The target was a class I SAM-dependent methyltransferase from Cyanophyceae.

Target sequence: MALAKAIMKCFNYSGLFKYFVKLPRIQQLKILEINEAGSLTQYLSQNPYHTLASYPQVNLMCLPFPDQSYDLVVHSDTLEHIHDPIQALSESWRVLKPAGFCCFTVPIVVDRLTRTREGLVPSYHGESGSNKSDLLVHTEYGADAWKQIVQAGFEEARIYSLEYPAAQALVGVKSTN

Starting minibinder sequence: SRRDRRFRVSIEELPPDDPNAPPPSPAIQARNERQLSAVVASVLDDDGDPEGRARIEEQARSFRRNVEKGGAFQITITI

Predicted complex (target, then binder):
């Protein structure tokens, strides 16, 4: 739910996501979804300009899309599995139009700063049927997760937090220039 | 080096989805307070502006009362 709310907040809507996607002004958006973003895919697919791009066909660190071609990039629990997350965020920034949004989730560890897991005991997140190397966690995100968004070139980072149940979503905003 | 802050920070209270929802447990409230404080600290880490830090922390404390009602909030960090 945090991800859905963060997306709707980007477009100044406070209703239900199922109605949000049907709004005429939202139907015009070019939306890139990386991997299936949980339960949101069924709603995002109702957008006529929705692109679903999945690993391994699409590499988040090198997106096969032109500069400034999307209004919104969305992914859930994906970036922690990318070995160069700043490069991945930079590619999302590149394909976004000015004033575009990258909205995503990663697991956040309370009371820690973000760290690479390089050289630590391997940690895996995901479904048991997945390729184990694809489930490897490269980055453990903490309170300063927003810094990667800024480092990637976004002019603004947002942290959307639901108090009950406690959940977070992150947003990178590309400048209007 | 010590300069004027390069980041603008704002905290926006958002209404709850269910106005009749019970408040979060004390453990969840404590977790959310620690997370908010940690985010604020991470923004202020590199500029050494103690008045800016105090202002942002006071703003965070002011909005914390609204989070006790089961709402949501958004922290915005702008270059």
């Amino acid at each position: 739910m945090a991800l859905a709310k963060a997306i709707m907040k980007c477009f100044n809507y406070s209703g239900l996501f199922k109605y949000f996607v049907k709004l005429p002004r939202i139907q015009q958006l070019k939306i890139l979804e990386i991997n299936e973003a949980g339960s949101l895919t069924q709603y995002l697919s109702q957008n006529p300009y929705h692109t679903l791009a999945s690993y391994p066909q699409v590499n988040l660190m090198c997106l096969p899309f032109p500069d400034q071609s999307y209004d919104l990039v969305v992914h859930s629990d994906t970036l922690e599995h990318i070995h160069d997350p700043i490069q991945a965020l930079s590619e999302s920034w590149r394909v976004l139009k000015p004033a575009g949004f990258c909205c995503f989730t990663v697991p956040i560890v309370v009371d820690r700063l973000t760290r690479t897991r390089e050289g630590l005991v391997p940690s895996y997140h995901g479904e048991s049927g997945s390729n184990k190397s694809d489930l490897l966690v490269h980055t453990e995100y903490g309170a300063d997760a927003w810094k990667q968004i800024v480092q990637a070139g976004f002019e603004e980072a947002r942290i959307y937090s639901l108090e009950y149940p406690a959940a977070q979503a992150l947003v990178g905003v590309k400048s209007t220039n | 080096s010590r300069r004027d802050r390069r980041f603008r920070v704002s905290i926006e209270e958002l209404p709850p989805d269910d106005p009749n929802a019970p408040p979060p447990s004390p453990a969840i409230q404590a977790r959310n307070e620690r997370q908010l404080s940690a985010v604020v600290a991470s923004v202020l880490d590199d500029d050494g502006d103690p008045e800016g830090r105090a202002r942002i922390e006071e703003q965070a404390r002011s909005f914390r009362r609204n989070v006790e009602k089961g709402g949501a909030f958004q922290i915005t960090i702008t270059i």

All structures and effects on binding described here are computed predictions, and none has been tested by experiment.

## Mutant 1: Q29H and A38Q

Both changes fell in the binder's first helix, where Q29 had no stable contact and A38 only grazed target A143. Predicted binding stayed about the same, so the starting design remained the current lead. H29 hydrogen-bonded to target E163, and Q38 to target D111. Such polar bonds may only repay the cost of displacing water.

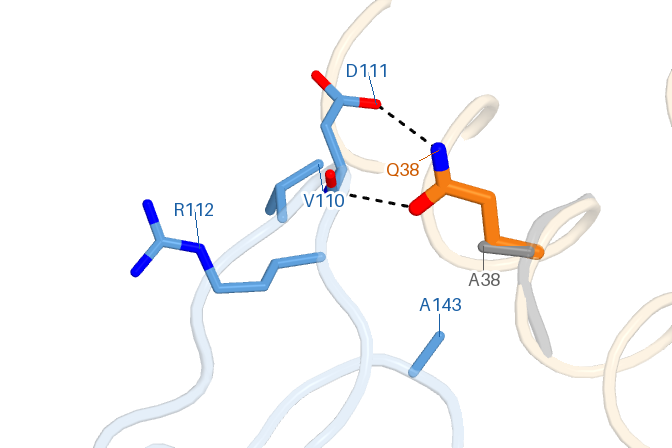
A38Q is shown with target V110, D111, R112 and A143, with the old side chain gray, the new one orange and target residues blue. Here and below, any dashes link polar atoms that lie close in one sampled model; the text goes by what most predictions agree on, which may be fewer bonds.

## Mutant 2: Q35F

Binder Q35, in the first helix, lay against target Q168 and hydrogen-bonded to it. With phenylalanine there, the modelled interface improved, and this mutant became the current lead. The ring contacted target I108, V110, A143, I159, S161 and Q168. Covering this largely nonpolar patch probably outweighed the loss of the glutamine's hydrogen bond and of a backbone bond between binder G71 and target E163.

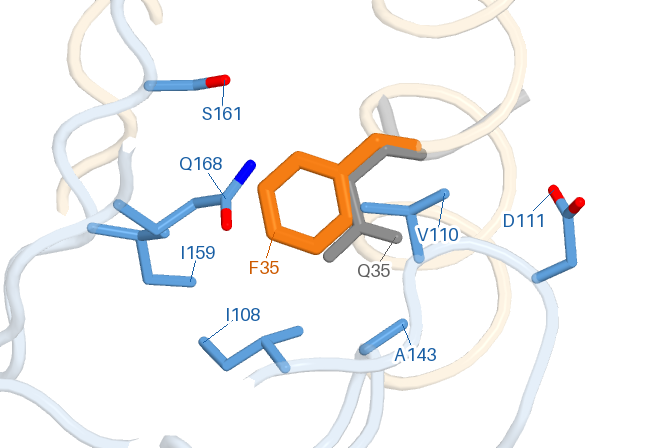
Q35F is shown among target I108, V110, D111, A143, I159, S161 and Q168.

## Mutant 3: I28V and I79V

I28, in the binder's first helix, rested on target Y164, while the terminal I79 touched target V150 and shared a backbone hydrogen bond with target E155. Shortening both made little predicted difference, and neither change was kept. V28 only brushed the target, but V79 preserved the old contacts and added packing against E155, possibly compensating.

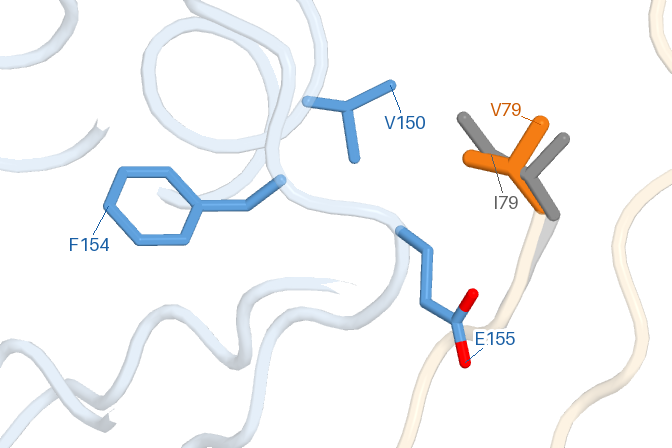
I79V is shown with target V150, F154 and E155.

## Mutant 4: D17K and F73N

The binder's loop residue D17 formed a salt bridge with target K5, and F73, in its second strand, met target S161 through packing and a backbone hydrogen bond. The mutant was less likely to bind, by the model, and was dropped. Neither new residue held a contact, the binder shifted, and its I75 lost a backbone bond to target I159. Charge repulsion, disrupted strand pairing or both could explain the loss.

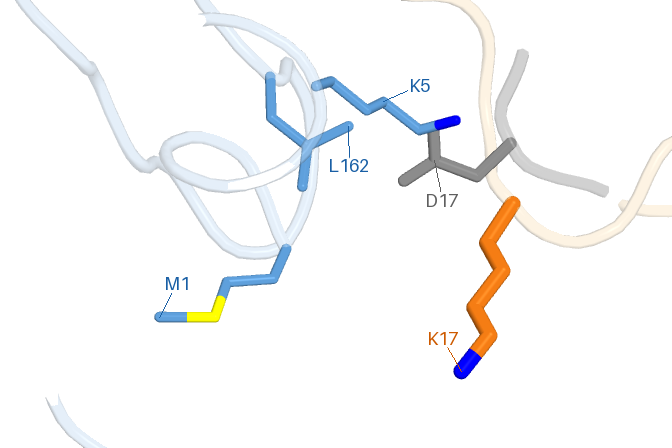
D17K is shown with target M1, K5 and L162.

## Mutant 5: I28S

Serine replaced the binder helix residue that leaned on target Y164. The modelled interface was about as good as before, and the current lead stood. S28 hydrogen-bonded to the backbone of target E163, apparently an even trade for the nonpolar contact.

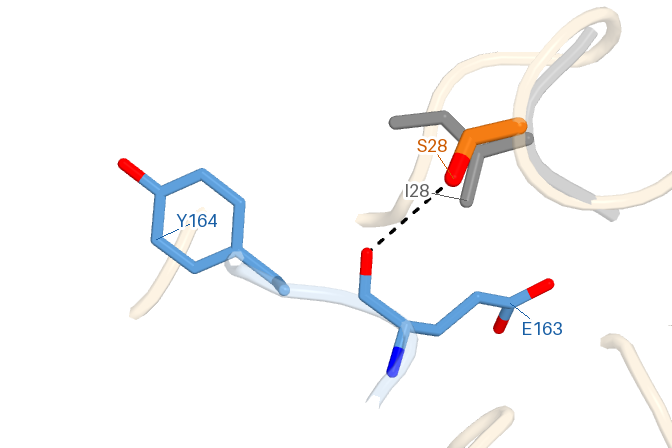
I28S is shown beside target E163 and Y164.

## Mutant 6: P16Y and Q74Y

P16, in a binder loop, had no lasting contact, whereas Q74, in the second strand, touched and hydrogen-bonded to target Y160. The pair brought a predicted loss and was discarded. Y16 reached target L162 and Y164, and Y74 touched target K9, R158 and Y160, moving its hydrogen bond to R158. These added contacts did not explain the result.

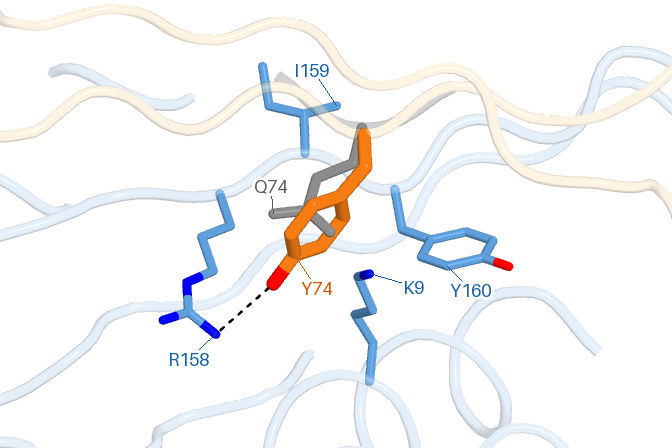
Q74Y is shown with target K9, R158, I159 and Y160.

## Mutant 7: P16Q and T78Q

Glutamine replaced both the binder's unengaged P16 and its second-strand T78, which hydrogen-bonded to target E156. This was expected neither to help nor to hurt, and was not carried forward. Q16 bonded to the backbone of target Y164, while Q78 merely lay against E156, so the effects may have cancelled.

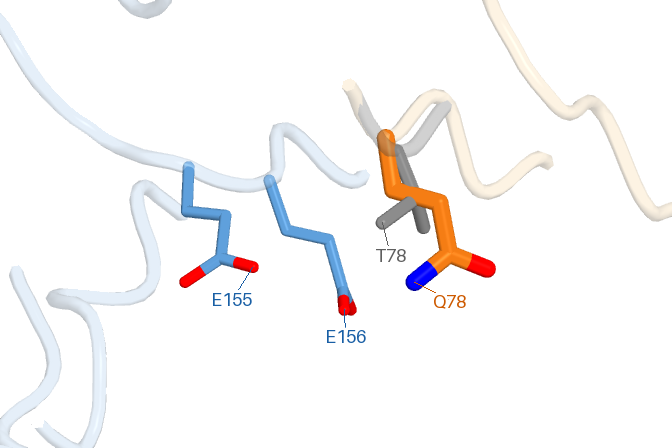
T78Q is shown beside target E155 and E156.

## Mutant 8: R34F and S42R

In the binder's first helix, R34 formed a salt bridge with target D111, and S42 sat against target D144 while hydrogen-bonding to target W146. The modelled interface deteriorated, leaving the current lead in place. F34 touched D111 without pairing its charge, and R42 lost the W146 bond and approached the similarly charged target K147. Either change could have been costly.

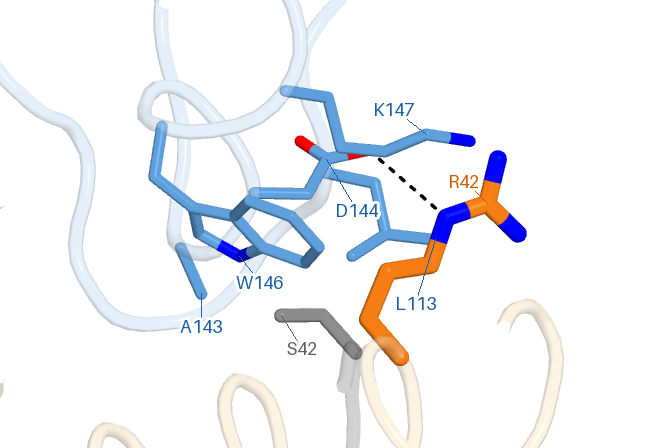
S42R is shown among target L113, A143, D144, W146 and K147.

## Mutant 9: N32W and V43R

On the same binder helix, N32 skimmed target S161 and L162, and V43 packed against target W146. A large predicted loss followed, and both changes were dropped. W32 scarcely reached target Y164, R43 made only glancing contact with W146, and binder F35 lost target I108. Replacing nonpolar packing with a charge was a plausible cause, though the bulky tryptophan may have contributed.

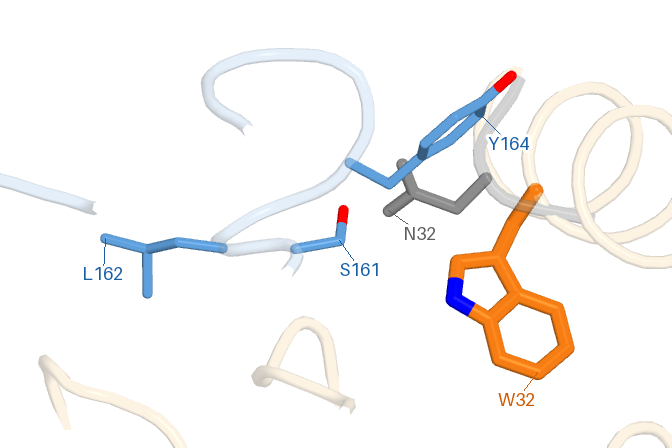
N32W is shown with target S161, L162 and Y164.

## Mutant 10: D17E

This change lengthened the acidic binder loop residue that paired with target K5. By the model, binding was about as likely as before, and D17 stayed. E17 touched target M1 instead, suggesting that the salt bridge was dispensable or readily replaced.

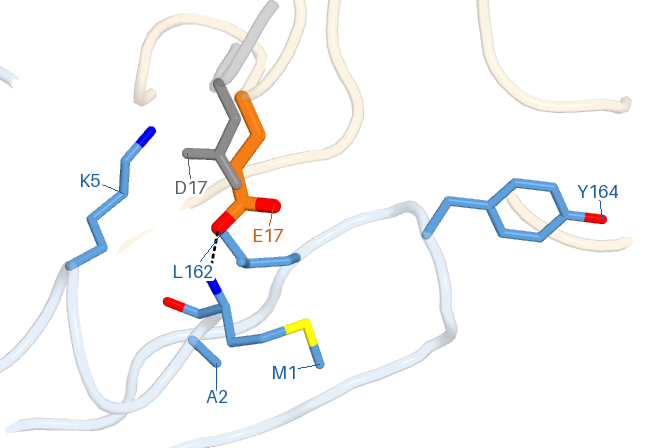
D17E is shown with target M1, A2, K5, L162 and Y164.

## Mutant 11: F35H and S42Y

From the binder's first helix, F35 covered the target's nonpolar patch and S42 met target D144 and W146. Together the changes were expected to hurt, and neither was retained. H35 hydrogen-bonded to target Q168 but lost target I108, I159 and S161, while Y42 exchanged the W146 bond for one to target K147. Thinner packing at 35 and extra bulk at 42 were both possible causes.

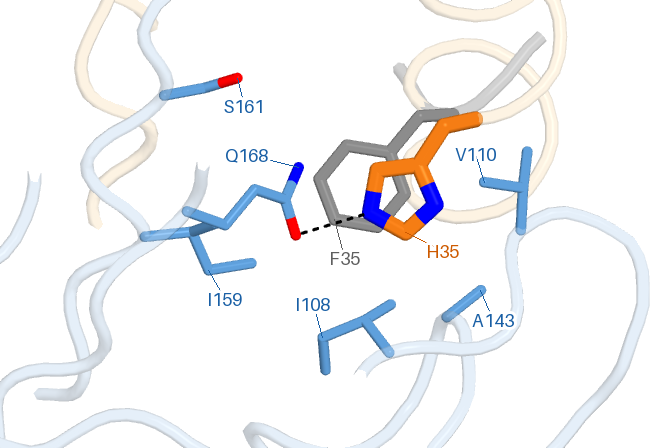
F35H is shown among target I108, V110, A143, I159, S161 and Q168.

## Mutant 12: S42F

Here binder S42, which touched target D144 and bonded to target W146, was changed alone. The modelled interface deteriorated sharply, so serine stayed. F42 lay against target L113, A143 and D144 without the hydrogen bond, and binder F35 lost target I108. The site probably suited a small polar residue better than a nonpolar ring beside the acidic D144.

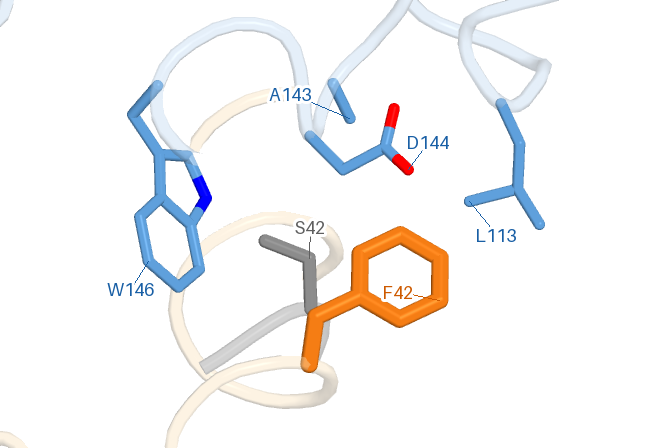
S42F is shown with target L113, A143, D144 and W146.

## Mutant 13: T78V and I79V

At the binder's C-terminal end, T78 hydrogen-bonded to target E156, and I79 met target V150 and the backbone of E155. The valines gave no clear predicted gain or loss and were not adopted. V78 touched E156 without a hydrogen bond, and V79 again added packing against E155, so the threonine's bond seemed inessential.

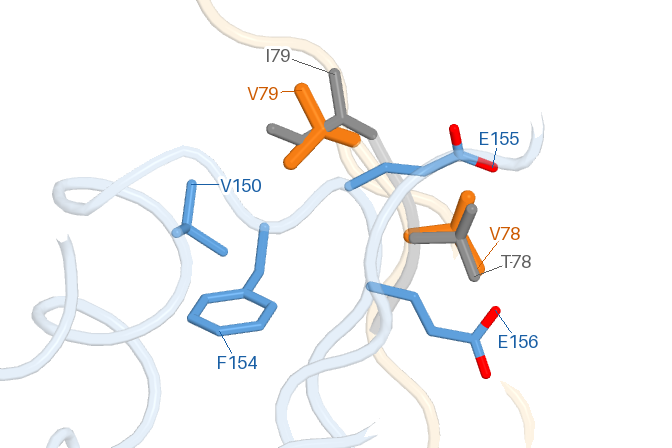
I79V and T78V are shown with target V150, F154, E155 and E156.

## Mutant 14: P16W and S42N

The binder's loop residue P16 had no regular partner, while its helix residue S42 engaged target D144 and W146. Replacing both made binding less likely, by the model, and the current lead was unchanged. W16 rested on target Y164 and N42 kept the serine's contacts, but binder F35 lost target A143. Even modest bulk at 42 may have nudged the helix, although the tryptophan could also have been responsible.

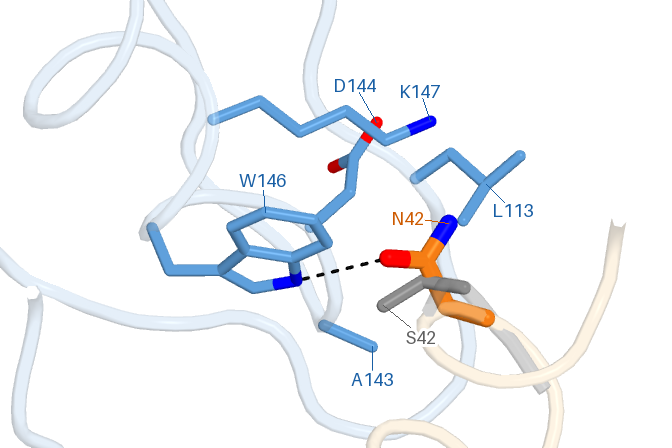
S42N is shown among target L113, A143, D144, W146 and K147.

## Mutant 15: F7Y and I79V

F7, in a binder loop, lay against target W146, and the terminal I79 contacted target V150 and E155. The result was a predicted gain, and both changes joined Q35F in the current lead. Y7 stayed on W146, and V79 added its packing against E155. Earlier pairs containing I79V had been neutral, which hinted at a role for tyrosine, but F7Y was not tried alone and showed no new contact.

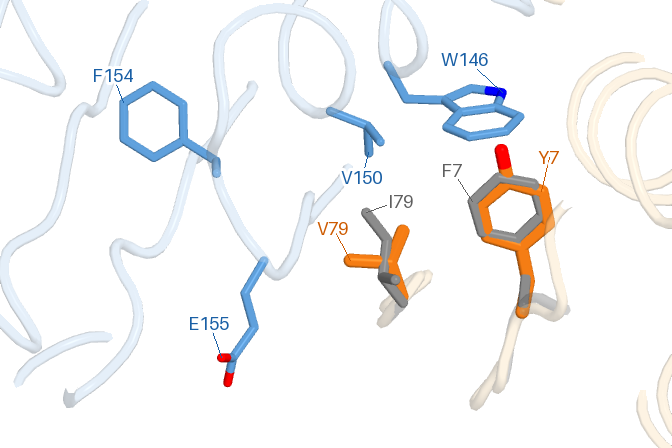
I79V and F7Y are shown with target W146, V150, F154 and E155.

## Mutant 16: P15D and Q59T

The backbone of binder loop residue P15 hydrogen-bonded to target K5, while Q59, in the second helix, had no persistent contact. The modelled interface improved, and both changes were kept. D15 retained the backbone bond and T59 remained unengaged. Elsewhere, binder N32 gained a hydrogen bond to target S161, and binder I75 packed against target I159. A negative charge near K5 or subtle repositioning may have helped, but neither change could be credited alone.

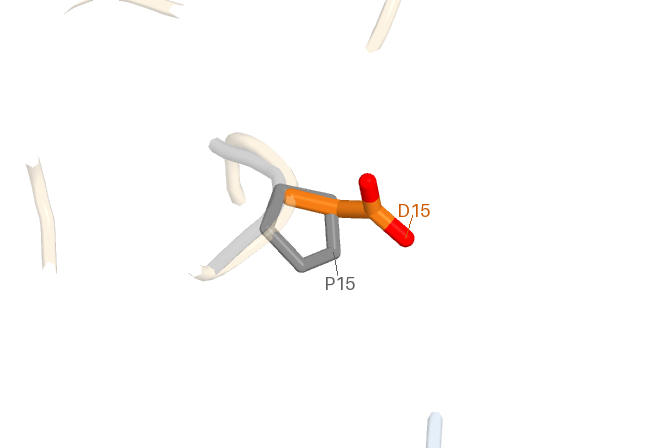
P15D is shown with no target residue near enough to draw.

## The final design

The best design combined F7Y, P15D, Q35F, Q59T and I79V, for a large predicted gain over the start, and its interface was modelled with confidence.

Final sequence: SRRDRRYRVSIEELDPDDPNAPPPSPAIQARNERFLSAVVASVLDDDGDPEGRARIEETARSFRRNVEKGGAFQITITV

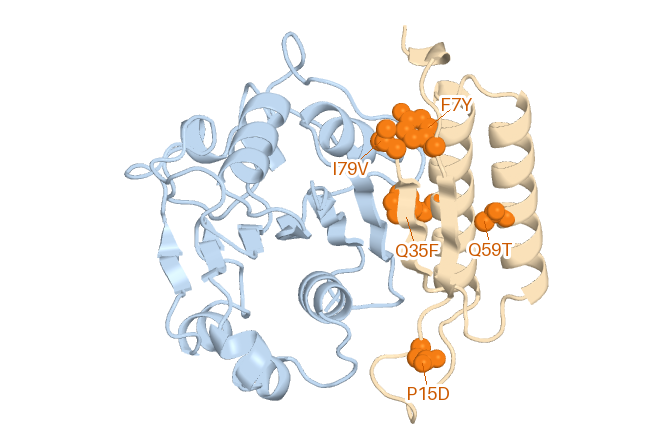
The final complex is shown with the target pale blue, the binder pale orange and side chains that differ from the start as orange spheres.

The predictions favored a binder that presented a helix and a strand to this target. On the helix, they preferred a nonpolar aromatic ring at 35, covering target I108, V110, A143 and I159, and a small polar serine at 42, beside target D144 and W146. Binder V39 extended the nonpolar packing, binder V43, I77 and Y7 gathered around W146, and binder R34 paired with target D111. Along the strand and its end, binder residues 73, 75, 77 and 79 made backbone bonds to target S161, I159, A157 and E155. Acidic binder residues 12 and 17 complemented target K9 and K5, while binder positions 28 and 78 tolerated both polar and nonpolar side chains.

The clearest thing to avoid, by the model, was a bulky nonpolar residue at binder position 42. With less certainty, because the changes came in pairs, the predictions also argued against positive charges at 17, 42 or 43, large aromatics at 16, and polar replacements for F35 or F73. They favored preserving the fit of the helix and strand over simply adding contacts.